# Side-chain swaps in a nanobody against a DUF3168 protein

The target was a DUF3168 domain-containing protein from Sphingomonadales.

Target sequence: MTLDDFTTTIADAIKSDPEFRSMDMPFHLGIPPADQAGKPMVPCVTLDGLLCIDDKIGTWTGNLNLWGDDMSLSFIQLSQRFLRILDGTSIVQTSGFLSRPEPENAINRSLYPVRFYITA

Starting nanobody, numbered sequentially along the chain: QVQLVESGGGLVQAGGSLRLSCAASGAISSIRFYTWFRQAPGKEREFVAAVLSLIPFTTYLPSVKGRFTISRDNAKNTVYLQMSSLKPEDTAVYYCGGEESPLYYTGKSKIYWGQGTQVTVSS

All structures and binding effects described here were predicted by computation, and none was measured experimentally.

## 1. L52I/Y104V

The L52I/Y104V candidate scored far below the starting design in predicted binding. In CDR2, Ile52 lay against target Asp12 and Ala13, just as leucine had. In CDR3, Tyr104 had touched target Leu29, whereas the smaller valine met Thr7 and Phe27. Branching nearer the backbone may have strained either site, but the contacts did not reveal which swap was costly.

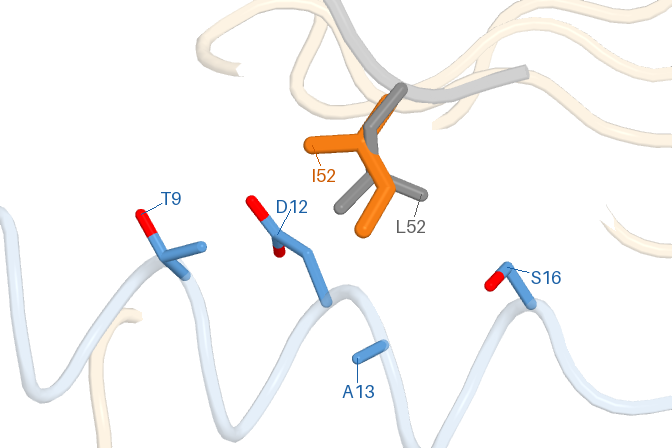
L52I beside target Thr9, Asp12, Ala13 and Ser16, with the old side chain gray, the new one orange and target residues blue. Throughout, dashed lines are the polar contacts of just the one model drawn; the text goes by what most predictions agree on, which may be fewer bonds.

## 2. L52T/Y104M

Predicted affinity was much lower with L52T/Y104M, and the nanobody could not be placed reliably on the target. Threonine offered less hydrocarbon than leucine to cover target Asp12 and Ala13, while flexible methionine replaced the ring that had met Leu29. Either could have loosened the fit.

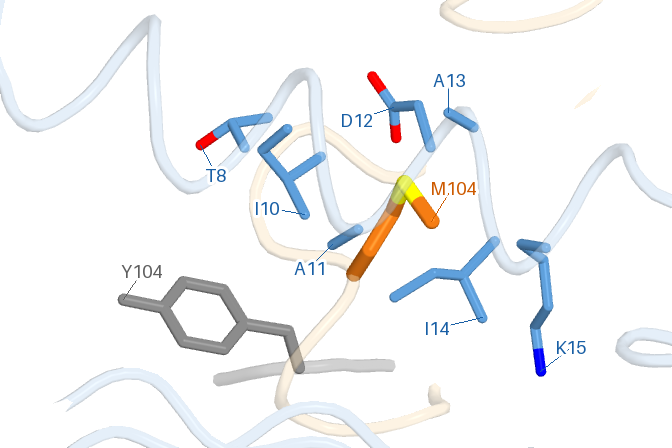
Y104M laid onto the earlier design's pose, near target Thr8, Ala11, Asp12 and Lys15.

## 3. F33W/T59L

F33W/T59L was predicted to diminish binding sharply, leaving no dependable model of the complex. Phe33 in CDR1 had rested against target Asp12, Lys15 and Ser16, where tryptophan may have been too bulky. Thr59 in CDR2 had touched target Ser16 and Asp17 and hydrogen-bonded to the Ser16 backbone, a bond that leucine's side chain cannot make.

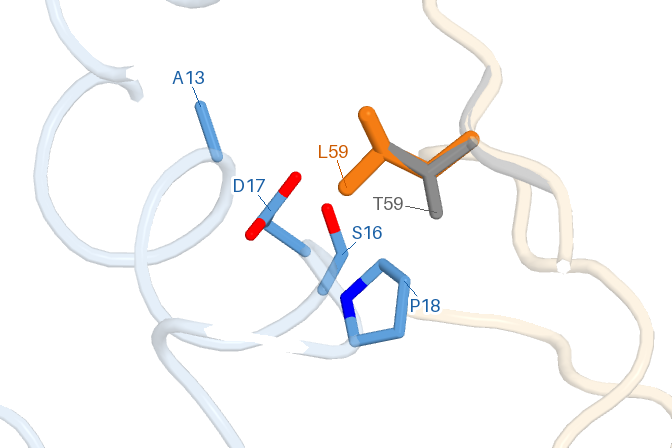
T59L laid onto the earlier design's pose, beside target Ala13, Ser16, Asp17 and Pro18.

## 4. F33N

On its own, F33N made a far poorer predicted binder, and its position on the target became uncertain. Target Asp12, Lys15 and Ser16 are polar, but they also present carbon atoms along a helix face. Phenylalanine probably covered those atoms in a way that a short amide could not.

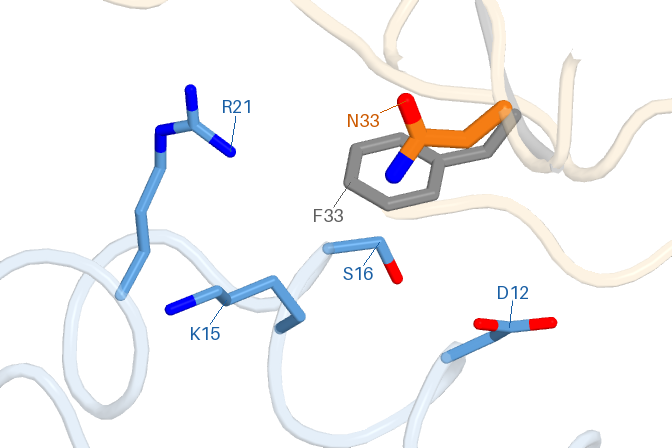
F33N laid onto the earlier design's pose, among target Asp12, Lys15, Ser16 and Arg21.

## 5. E99S/P102V

With E99S/P102V, predicted binding was greatly reduced, and no convincing binding arrangement emerged. Glu99 in CDR3 had formed a salt bridge with target Arg21, which short, neutral serine could not reproduce. Pro102 had no consistent target contact, though its ring may have shaped the loop. The two effects could not be separated.

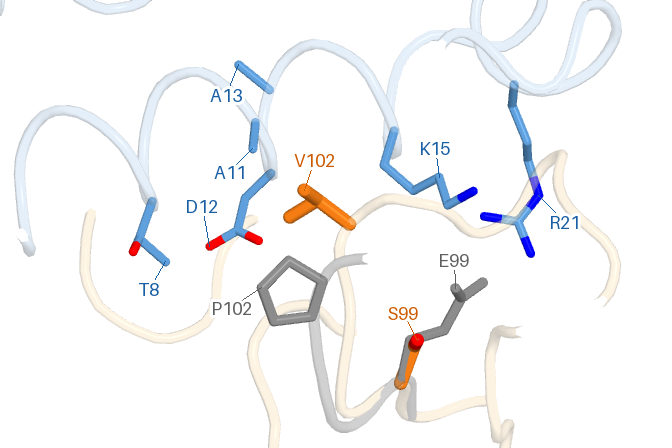
E99S/P102V laid onto the earlier design's pose, near target Ala11, Asp12, Lys15 and Arg21.

## 6. P102R/Y104W

P102R/Y104W left predicted binding essentially unchanged, so the starting design remained the current lead. Like the proline before it, Arg102 found no steady partner, and Trp104 gave up tyrosine's contact with target Leu29. That contact therefore seemed dispensable. The tolerance of arginine at 102 also pointed tentatively to Glu99 as the costlier loss in the previous candidate.

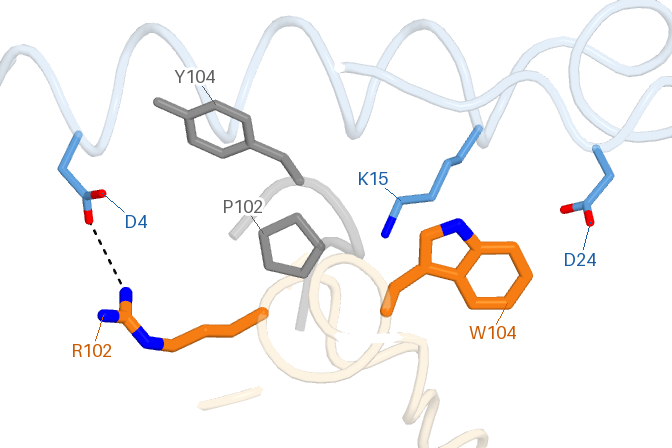
P102R/Y104W near target Asp4, Lys15 and Asp24, with the old binder laid onto the new pose.

## 7. F33Q

F33Q scored far below the current lead for predicted binding and gave no trustworthy docked structure. Glutamine reaches farther than asparagine, yet it did no better at replacing the ring against target Asp12, Lys15 and Ser16. This suggested that polarity, more than length, was the difficulty.

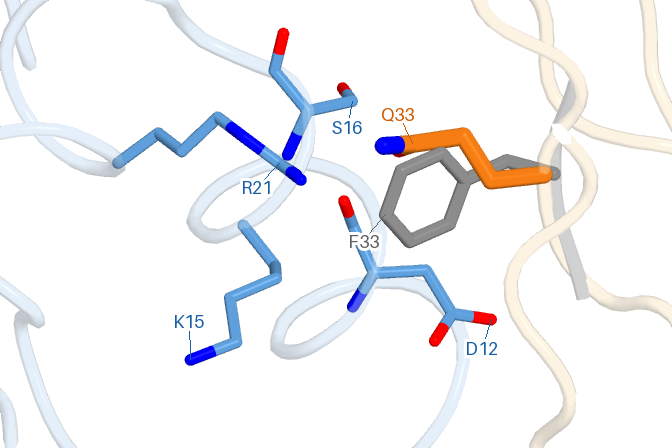
F33Q laid onto the earlier design's pose, among target Asp12, Lys15, Ser16 and Arg21.

## 8. F33I/F57Y

Predicted affinity was higher with F33I/F57Y, which became the current lead. Ile33 kept the contacts with target Asp12 and Lys15 but lost Ser16, consistent with a site that accepts nonpolar side chains without requiring a ring. In CDR2, Tyr57 still lay against target Ala13, Gly88 and Thr89, though no longer against Ile85. Neither swap added a contact, so the reason for the gain was unclear and the credit stayed with the pair.

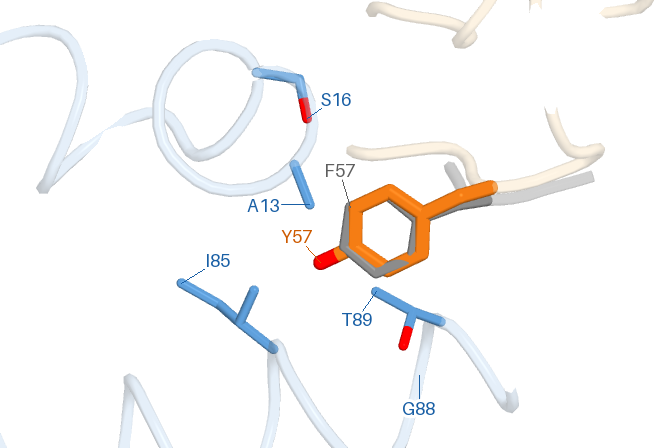
F57Y beside target Ala13, Ser16, Ile85, Gly88 and Thr89.

## 9. L54S

L54S was predicted to boost binding and was carried forward. Leu54 in CDR2 had leaned against target Asp5, a charged partner for a greasy side chain. Serine instead hydrogen-bonded to target Thr9, and the nanobody's Arg32 regained the salt bridge to target Asp12 seen in the starting design. A small hydroxyl apparently suited this polar stretch of helix better.

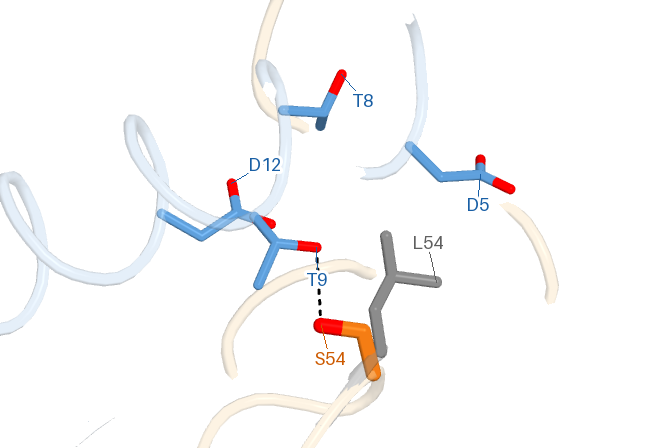
L54S beside target Asp5, Thr8, Thr9 and Asp12.

## 10. T35I/Y104D

The T35I/Y104D candidate scored about level with the current lead in predicted binding and was not kept. Position 35 in CDR1 only grazed target Arg21, whether it held threonine or isoleucine. Asp104 lost tyrosine's contact with target Leu29 and formed no lasting replacement, again suggesting that this contact contributed little.

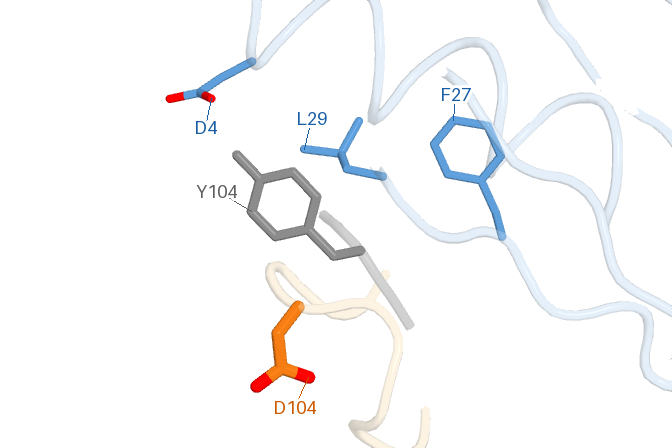
Y104D near target Asp4, Phe27 and Leu29.

## 11. I28T/S101G

Predicted binding was improved by I28T/S101G, making it the current lead. Position 28 in CDR1 had no regular target contact before or after. In CDR3, Ser101 had hydrogen-bonded to target Asp12, which glycine merely brushed, but neighboring Pro102 now settled against target Ala11, Asp12 and Lys15. Glycine may have let the loop approach the helix, trading a hydrogen bond for a broader fit, although neither swap was tested alone.

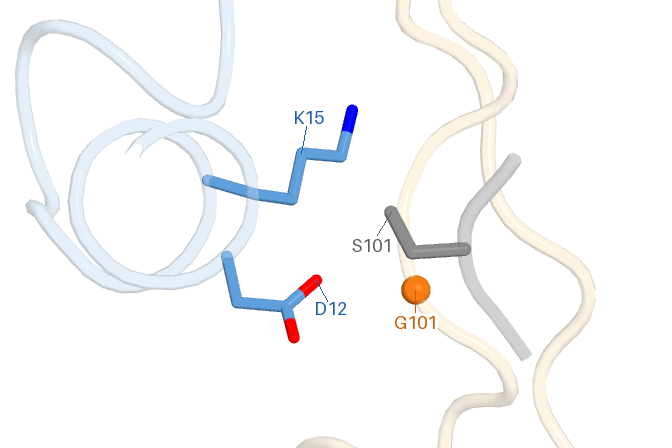
S101G beside target Asp12 and Lys15.

## 12. L52G/Y57G

L52G/Y57G gave a much poorer predicted binder with no well-defined position on the target. It removed both the leucine covering target Asp12 and Ala13 and the ring spanning Ala13, Gly88 and Thr89. The glycines probably left a gap at the interface and made CDR2 floppier.

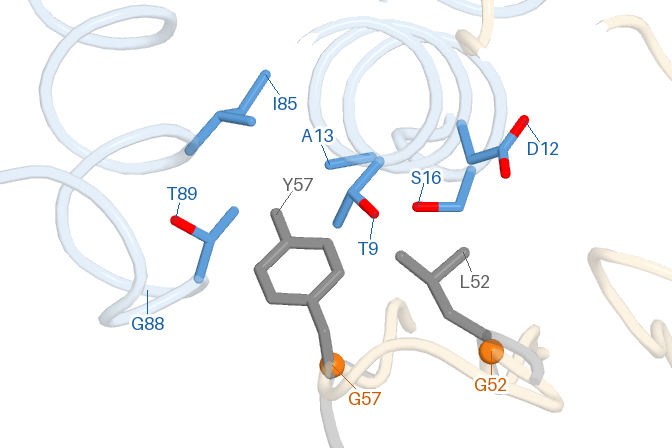
L52G/Y57G laid onto the earlier design's pose, facing target Asp12, Ala13, Gly88 and Thr89.

## 13. L52F/Y105K

Predicted affinity fell steeply with L52F/Y105K, and the complex could not be modelled with confidence. Phenylalanine may have crowded the space that Leu52 filled beside target Asp12 and Ala13. In CDR3, lysine replaced the aromatic ring that Tyr105 had set against target His28. Every replacement of Leu52 had now fared badly, but always alongside another swap.

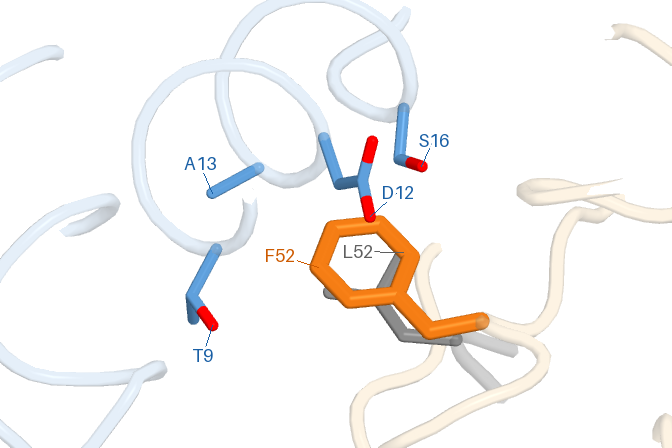
L52F beside target Thr9, Asp12, Ala13 and Ser16.

## 14. T106H/G107L

T106H/G107L was predicted to diminish binding, and the current lead stood. In CDR3, Thr106 had skimmed target Asp24, and the Gly107 backbone had hydrogen-bonded to target Lys15. Neither replacement held a contact. The nanobody's Ser109 picked up a hydrogen bond to Lys15, but its Pro102 lost its seat against target Ala11, Asp12 and Lys15. The larger side chains probably reshaped the loop.

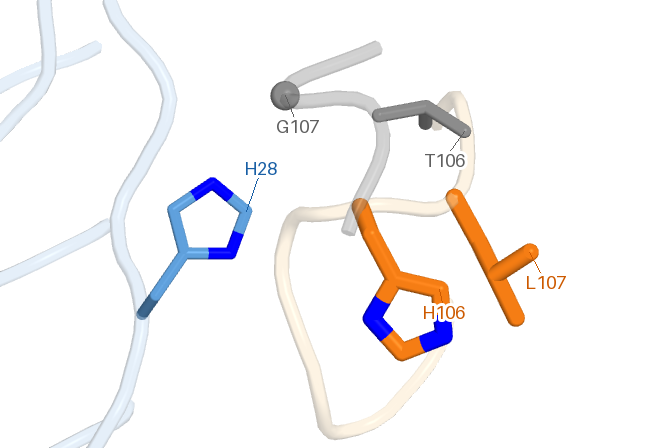
T106H/G107L near target His28, with the old binder laid onto the new pose.

## 15. S54D/Y57F

For S54D/Y57F, predicted binding was heavily reduced, and no reliable placement was found. Aspartate replaced the serine bonded to target Thr9, bringing negative charge toward target Asp5 and Asp12. Phenylalanine removed the hydroxyl from the ring facing target Ala13, Gly88 and Thr89. Since the starting design had docked with Phe57, charge repulsion seemed the likelier cause, though it was not isolated.

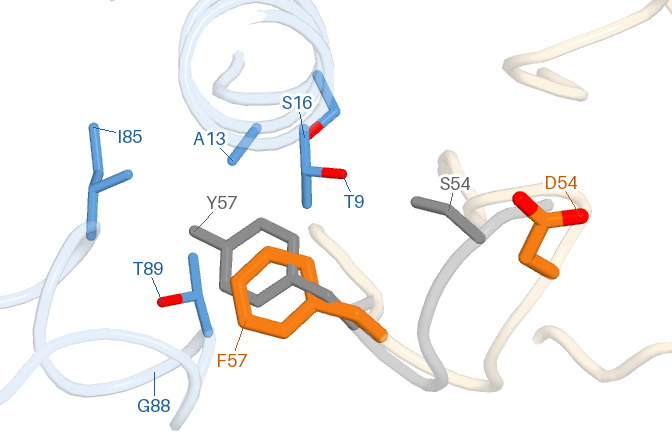
S54D/Y57F laid onto the earlier design's pose, near target Thr9, Ala13, Gly88 and Thr89.

## The final design and what the target favors

The best design was candidate 11, carrying I28T/F33I/L54S/F57Y/S101G. Its predicted binding was far better than that of the starting nanobody, and its interface was modelled with confidence.

Final sequence: QVQLVESGGGLVQAGGSLRLSCAASGATSSIRIYTWFRQAPGKEREFVAAVLSSIPYTTYLPSVKGRFTISRDNAKNTVYLQMSSLKPEDTAVYYCGGEEGPLYYTGKSKIYWGQGTQVTVSS

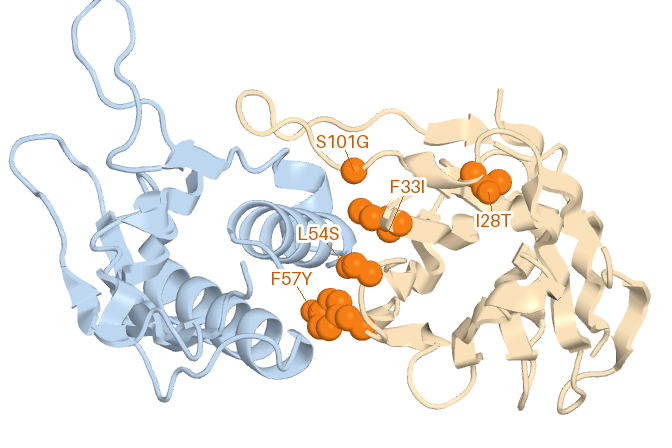
The whole final complex, with the target pale blue, the nanobody pale orange and side chains that differ from the start as orange spheres.

The predictions favored nonpolar cover over the target helix bearing Asp12, Ala13 and Lys15, supplied by nanobody Ile33, Leu52 and Pro102. Beside these, nanobody Ile55 met target Thr9, Thr89 and Ile91, and Tyr57 spanned Ala13, Gly88 and Thr89. Small hydroxyl side chains suited nanobody positions 54 and 59, bonding to target Thr9 and the Ser16 backbone.

Complementary charges completed the modelled interface, with nanobody Arg32, Glu99 and Lys108 paired respectively with target Asp12, Arg21 and Asp24. In CDR3, the favored design had glycine at 101 and 107 and Tyr105 against target His28. Its Tyr104 hydrogen-bonded to target Thr7, Thr8 and the Phe27 backbone, although that position had tolerated some very different residues in earlier leads.

The predictions argued most directly against polar amides at nanobody position 33. On the weaker evidence of paired swaps, they also disfavored replacing Leu52, Thr59 or Glu99, stripping the ring from 57 or 105, placing an acid at 54, and adding bulk at 106 and 107.